# Changing a minibinder for a sigma factor domain protein

The target is an RNA polymerase sigma factor 70 region 4 type 2 domain-containing protein from Actinomycetaceae.

Target sequence: MVTKKQRAKLDPAVIAEKLRAAHAMRVEADRVTKYYVEEAVRAGMSWSDIGRCLEVTKQSAHRKYAAGLPRDLRNPS

Starting binder: SSPYVREALRLLRELERVPDTDIEGVIDYILQIFKNLAKVIAESNSISDLREAYSIIQQAKVKLDRGLEAHEEALAAASGESN

Predicted complex (target, then binder):
């Protein structure tokens, strides 16, 4: 005897639409994340601090975000 | 249609009224929209609702593009780097 109410397979067309929407949402959430990484840098947060917030190493955070910073953040005075 | 799709549409109309120069306001509405659309993705198997969710995200993206561009222009003007 097997419990058959646990889960029915979804139609692949439904899965495709869920995947499309979830991916689009992730792309935009990544852009919001980038905005707040830039604000964190402006506020004097270290790459260690930023990495901790993002649950990655400081090296990973730096590699992902430092090259894309606005010029005023890459040119220390 | 899903009540979460309807609420996301209402929030999208409110987002269109936020000035592009208010990037924090733009982001706040986008995150509220995403909260509702996460429910659509998780709970609905309606292709039409899921396609509407995607469409709402793409419309929110247009506003975010404008908000980020306006924010970058404001930062450049404040630093004296605008041309």
């Amino acid at each position: 005897m097997v419990t058959k109410k646990q889960r029915a397979k979804l139609d692949p067309a439904v899965i495709a639409e869920k995947l499309r929407a979830a991916h689009a949402m992730r792309v935009e959430a990544d852009r919001v994340t980038k905005y707040y990484v830039e604000e964190a840098v402006r506020a004097g947060m270290s790459w260690s601090d930023i990495g901790r917030c993002l649950e990655v190493t400081k090296q990973s955070a730096h590699r992902k975000y430092a090259a894309g910073l606005p010029r005023d953040l890459r040119n220390p005075s | 249609s899903s009540p979460y799709v309807r609420e996301a549409l209402r929030l999208l109309r409110e987002l269109e009224r936020v000035p592009d120069t208010d990037i924090e306001g733009v982001i706040d509405y986008i995150l509220q929209i995403f909260k509702n659309l996460a429910k659509v993705i998780a709970e609905s198997n309606s292709i039409s609702d899921l396609r509407e969710a995607y469409s709402i995200i793409q419309q929110a993206k247009v506003k975010l593009d404008r908000g980020l561009e306006a924010h970058e222009e404001a930062l450049a003007a404040a630093s004296g780097e605008s041309n």

Every structure and binding effect here is predicted by computer rather than measured.

## 1. I57→V and L64→V

Does the variant with I57→V and L64→V, both in binder helix 3, retain, exceed or fall short of the parent sequence's binding?

Prediction: It falls short. Binder I57 rests against target A21, A24 and M25, while L64 grazes target E28, R31 and V32. Shorter valines may leave gaps, but the variant cannot be placed reliably on the target, and neither change is tested alone.

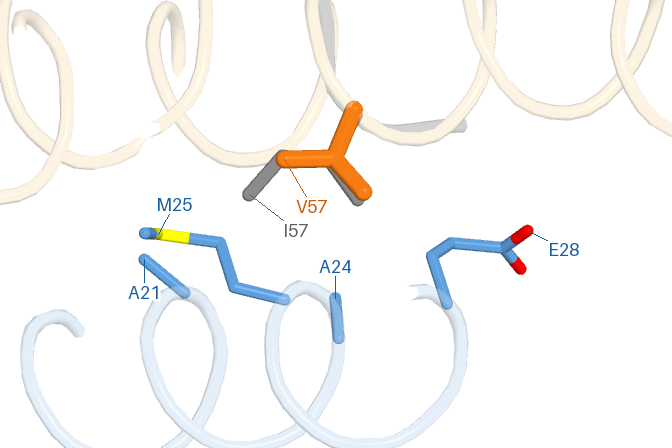
I57→V, with the old side chain gray, the new one orange, and target A21, A24, M25 and E28 blue. Throughout, dashed lines are the polar contacts of just the one model drawn; a bond that most other predictions lack is treated as absent in the text.

## 2. K35→A

Does K35→A, in binder helix 2, disrupt association with the target?

Prediction: No, association is essentially unaffected. Neither lysine nor alanine makes a lasting target contact here, which may be why removing the charge matters little. The parent sequence stays.

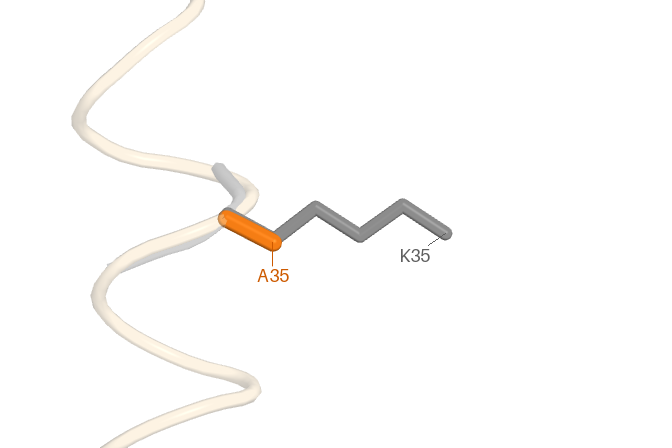
K35→A, with no target residue near enough to draw.

## 3. D65→R and L68→Y

Do D65→R and L68→Y, in helix 3, give the binder better affinity than the parent sequence has?

Prediction: No, about equal affinity. Binder D65 forms a salt bridge with target R31, which arginine cannot replace. Binder L68 lies against target Y35, whereas Y68 leans on target R31 and hydrogen bonds to the backbone of target V32. Elsewhere, binder E24 lets go of target Y36, and binder K61 no longer sits near the like charge of target R31. Gains and losses may cancel, and neither change is kept.

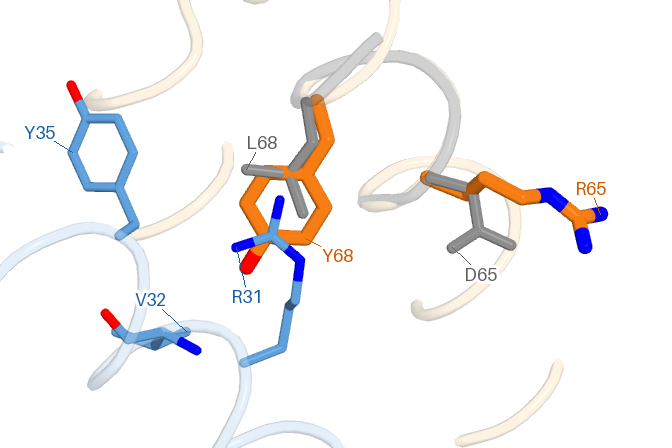
L68→Y and D65→R beside target R31, V32 and Y35.

## 4. I23→Y and F34→Y

Would I23→Y and F34→Y, in helix 2, make the binder better?

Prediction: Probably not; it looks worse. In the parent sequence, I23 touches target Y35, and F34 nestles against target M25, E28 and A29. An added hydroxyl at 34 or a bulky ring at 23 might fit poorly, but the variant has no dependable bound structure to show it.

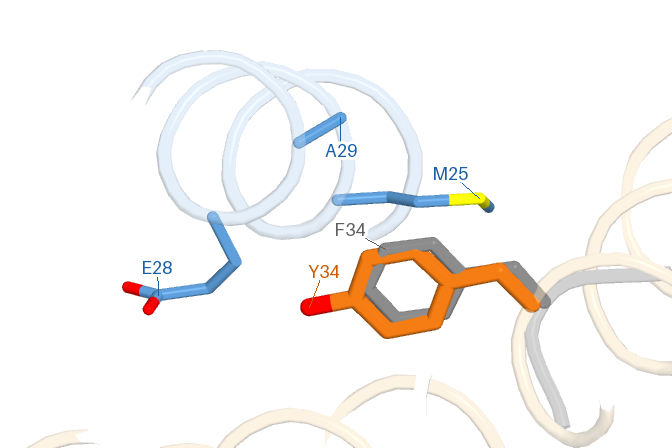
F34→Y beside target M25, E28 and A29.

## 5. F34→W and L37→F

With F34→W and L37→F in helix 2, does the binder still hold onto the target as well as before?

Prediction: No, it holds on less well. Target M25 lies against binder F34 and just within reach of binder L37, so enlarging both may crowd that patch. The variant's position on the target is too uncertain to confirm this.

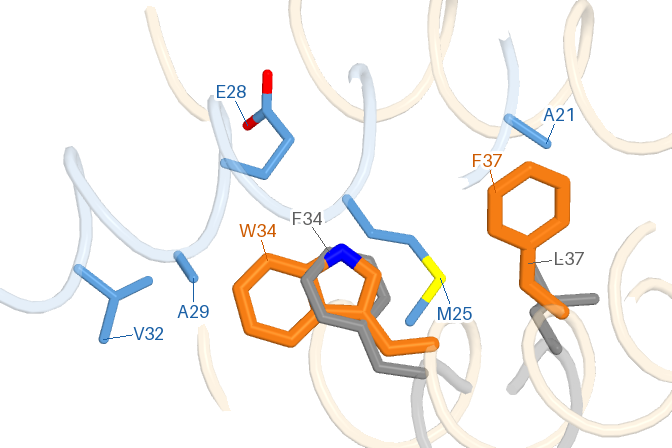
F34→W and L37→F beside target A21, M25, E28, A29 and V32.

## 6. V26→I and E81→A

Does a binder with V26→I in helix 2 and E81→A in its tail retain, exceed or fall short of the parent sequence's binding?

Prediction: It retains it. Neither position engages the target consistently, before or after, so the added carbon and lost charge seem to matter little. The starting binder remains the parent sequence.

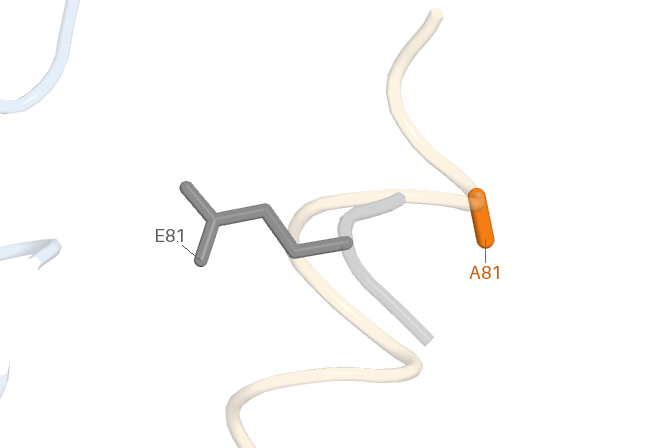
E81→A, with the old binder overlaid on the new pose and no target residue close enough to draw.

## 7. E16→N and K35→A

Do E16→N in helix 1 and K35→A in helix 2 disrupt the binder's association with the target?

Prediction: No, association is strongly promoted. The contacts do not explain it: neither position holds the target before or after, and packing is lost between binder E24 and target Y36, and between binder I47 and target E17. Since K35→A alone is neutral, E16→N appears to matter, by itself or together with A35, perhaps through the binder's own fold or charge balance. This variant becomes the parent sequence.

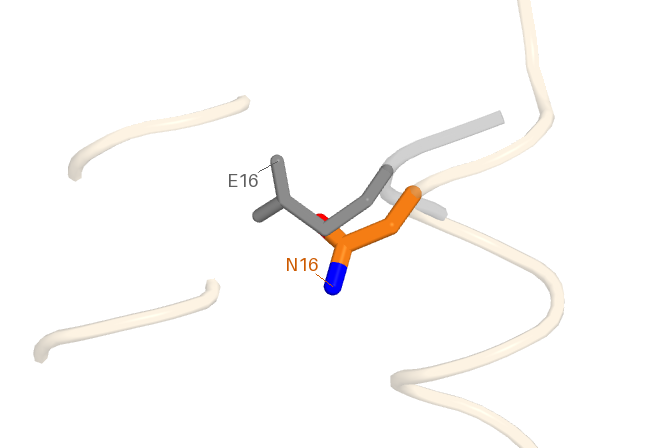
E16→N, with no target residue within drawing range.

## 8. A60→V

Does A60→V, in helix 3, give the binder better affinity than the parent sequence has?

Prediction: Yes, better affinity. Neither side chain has a persistent target contact, and binder Y54 loses its contact with target A21. The larger valine may fill space within the binder and steady the helix carrying I57 and K61, though the interface offers no direct explanation. The change is carried forward.

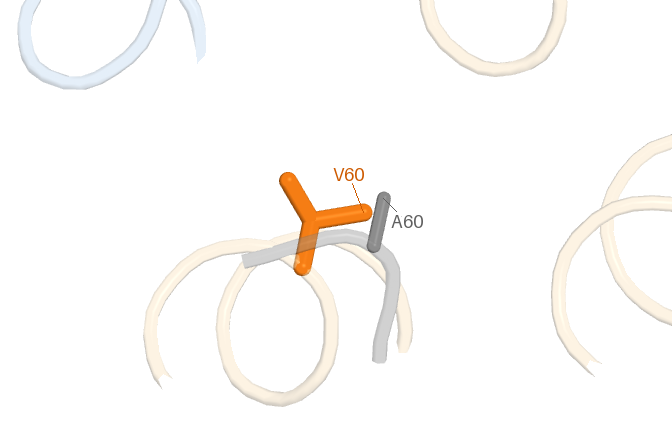
A60→V, with no target residue close enough to show.

## 9. E24→S and I27→A

Would E24→S and I27→A, in helix 2, make the binder better?

Prediction: Probably not; it looks far worse. Binder E24 hydrogen bonds to target Y35 and Y36, whereas serine only brushes Y35. Binder I27 covers target V32, Y35 and Y36, whereas alanine reaches only Y36. Binder L68 also loses target Y35. The short side chains seem to leave this aromatic patch poorly covered, though their separate costs are unknown.

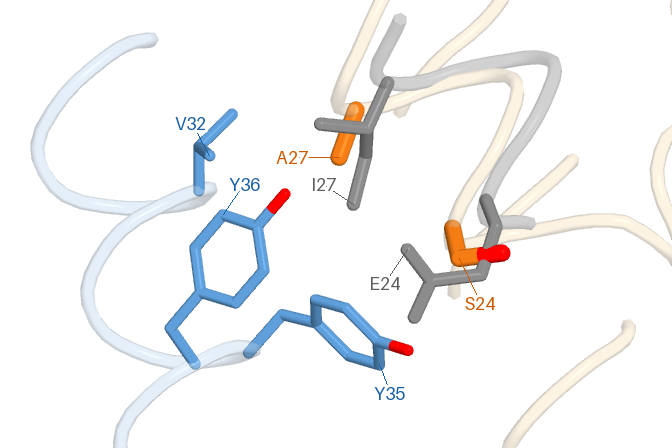
I27→A and E24→S beside target V32, Y35 and Y36.

## 10. E24→N and F34→E

With E24→N and F34→E in helix 2, does the binder still hold onto the target as well as before?

Prediction: No, it holds on less well. Binder N24 lacks glutamate's hydrogen bonds to target Y35 and Y36 and only skims Y35. Binder E34 keeps phenylalanine's contact with target M25 but loses E28 and A29, perhaps partly through repulsion by E28. Binder I41 newly touches target M25, apparently without making up the difference.

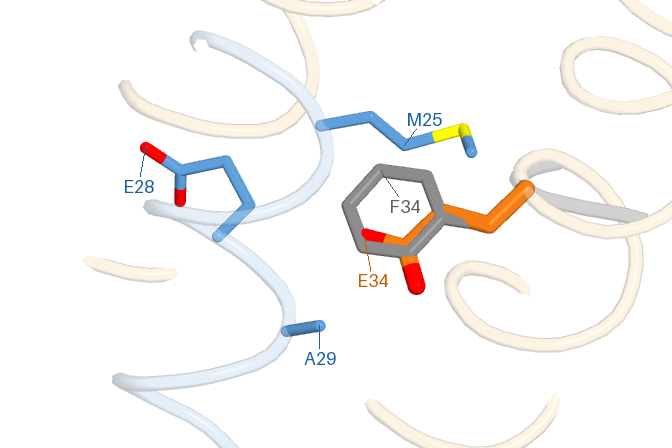
F34→E beside target M25, E28 and A29.

## 11. A38→S and E72→R

Does a binder with A38→S in helix 2 and E72→R in helix 3 retain, exceed or fall short of the parent sequence's binding?

Prediction: It exceeds it. Binder residue 38 grazes target M25 as either alanine or serine, and binder residue 72 has no stable target partner in either form. Reversing the charge might suit nearby target E38, but no new contact accounts for the gain, and neither change is isolated. Both enter the parent sequence.

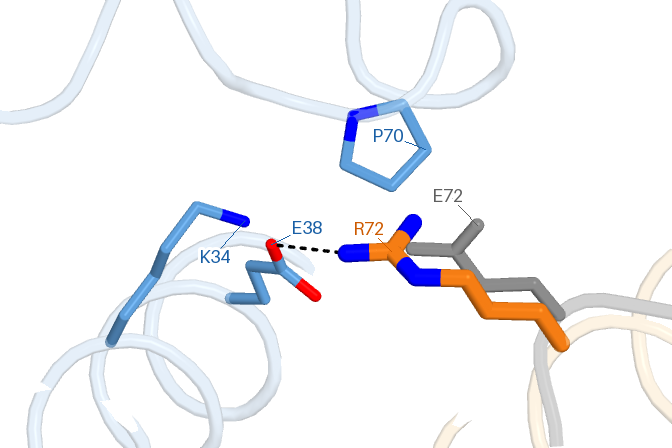
E72→R with target K34, E38 and P70.

## 12. E24→M and L68→Y

Do E24→M in helix 2 and L68→Y in helix 3 disrupt the binder's association with the target?

Prediction: Yes, association is severely disrupted. Methionine loses glutamate's hydrogen bonds to target Y35 and Y36 and scarcely meets Y35. Binder Y68 keeps leucine's contact with target Y35 and adds hydrogen bonds to the backbone of target R31 and Y35. Because variant 3 tolerates L68→Y, E24→M is the likelier cause, although that variant has a different parent sequence and companion change.

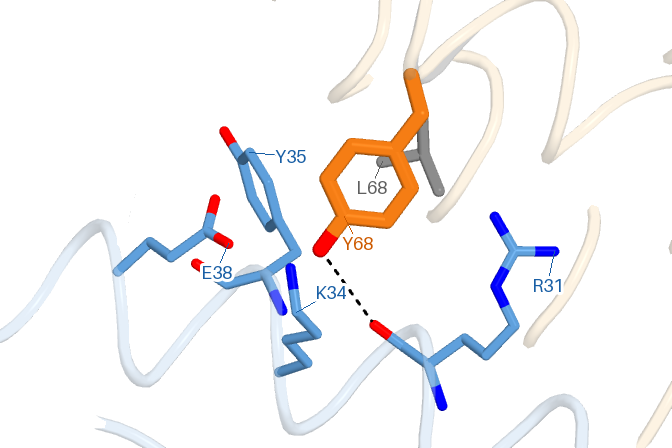
L68→Y beside target R31, K34, Y35 and E38.

## 13. S48→A and Q58→K

Do S48→A and Q58→K, in helix 3, give the binder better affinity than the parent sequence has?

Prediction: No, about equal affinity. Binder residue 48 has no regular target contact either way. Lysine gives up glutamine's faint contact with target A24, and binder I47 loses target A13. These contacts appear to contribute little, and neither change is kept.

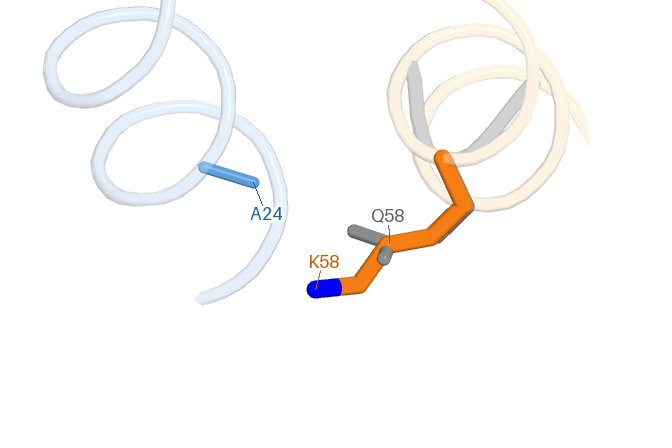
Q58→K beside target A24.

## 14. F34→W

Would F34→W alone, in helix 2, make the binder better?

Prediction: Probably not; it looks far worse. Tryptophan keeps phenylalanine's contacts with target M25, E28 and A29 and also reaches V32, so lost contacts cannot explain the result. The larger ring may fit awkwardly between the binder and target helices. Touching more of the target need not mean fitting it better.

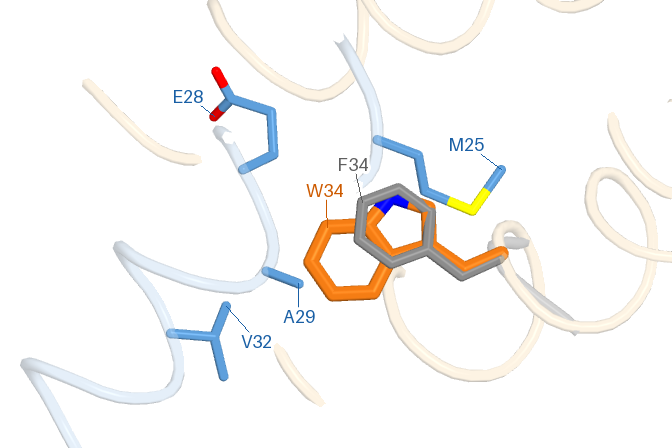
F34→W beside target M25, E28, A29 and V32.

## 15. V26→I

With V26→I alone in helix 2, does the binder still hold onto the target as well as before?

Prediction: Yes, about as well. As in variant 6, neither valine nor isoleucine stays in contact with the target, and exchanging these similar branched side chains seems harmless. The parent sequence is unchanged.

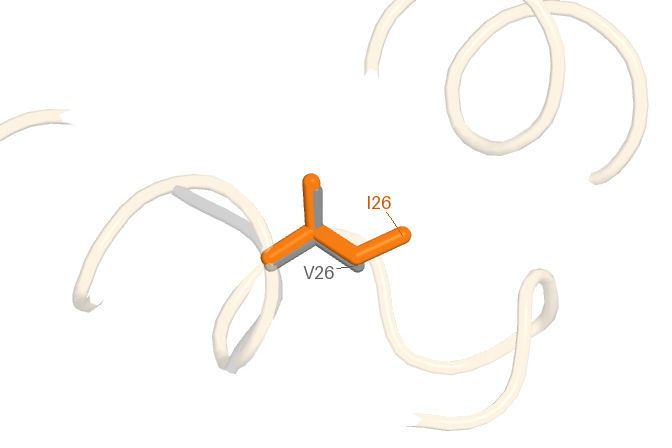
V26→I, with no target residue near enough to appear.

## 16. I41→Y and I57→F

Does a binder with I41→Y in helix 2 and I57→F in helix 3 retain, exceed or fall short of the parent sequence's binding?

Prediction: It falls far short. Binder I41 sits against target K18, A21 and A22 and makes a backbone hydrogen bond to K18, while binder I57 covers target A21, A24 and M25. The target's small alanines probably allow a close approach that aromatic rings obstruct. No trustworthy bound arrangement emerges for the variant, and it is set aside.

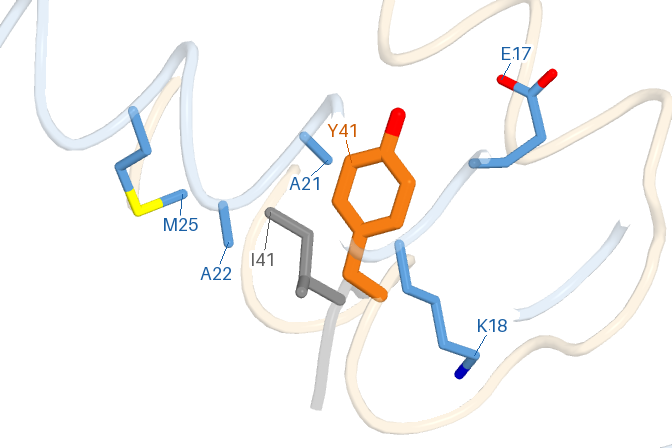
I41→Y beside target E17, K18, A21, A22 and M25.

## What this target wants from a binder

The best design is variant 11, which carries E16→N, K35→A, A38→S, A60→V and E72→R. It is predicted to bind far better than the start, with a confidently modelled interface.

Final binder: SSPYVREALRLLRELNRVPDTDIEGVIDYILQIFANLSKVIAESNSISDLREAYSIIQQVKVKLDRGLEAHREALAAASGESN

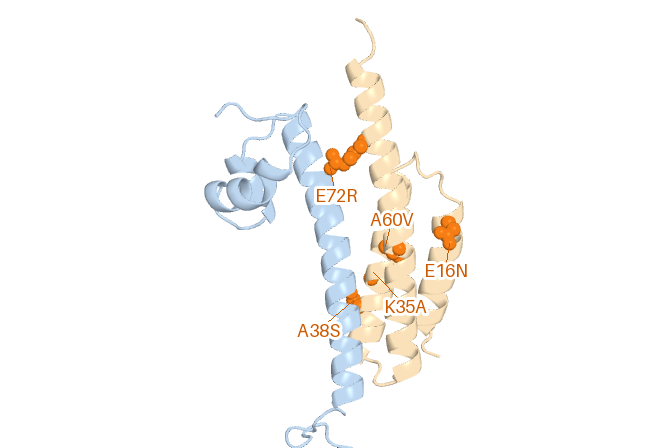
The final complex, with the target pale blue, the binder pale orange, and side chains that differ from the start as orange spheres.

The predictions favor closely fitted nonpolar side chains on binder helices 2 and 3: isoleucines at 41 and 57 around target A21, and phenylalanine at 34 against target M25, E28 and A29. At target Y35 and Y36, they favor a hydrogen-bonding glutamate at binder position 24 and isoleucine at 27. Among these positions, only 34 is tested alone.

Binder I23, L68 and H71 also surround target Y35, and binder R51 and D65 form salt bridges with target E17 and R31, respectively, although one variant loses the latter at no net cost.

The predicted gains come from positions with little or no target contact. The predictions therefore favor varying those while preserving the central fit, and avoiding larger or charged residues at 34, aromatic rings at 41 and 57 together, and changes that shorten the packing side chains or strip both tyrosine hydrogen bonds from binder E24.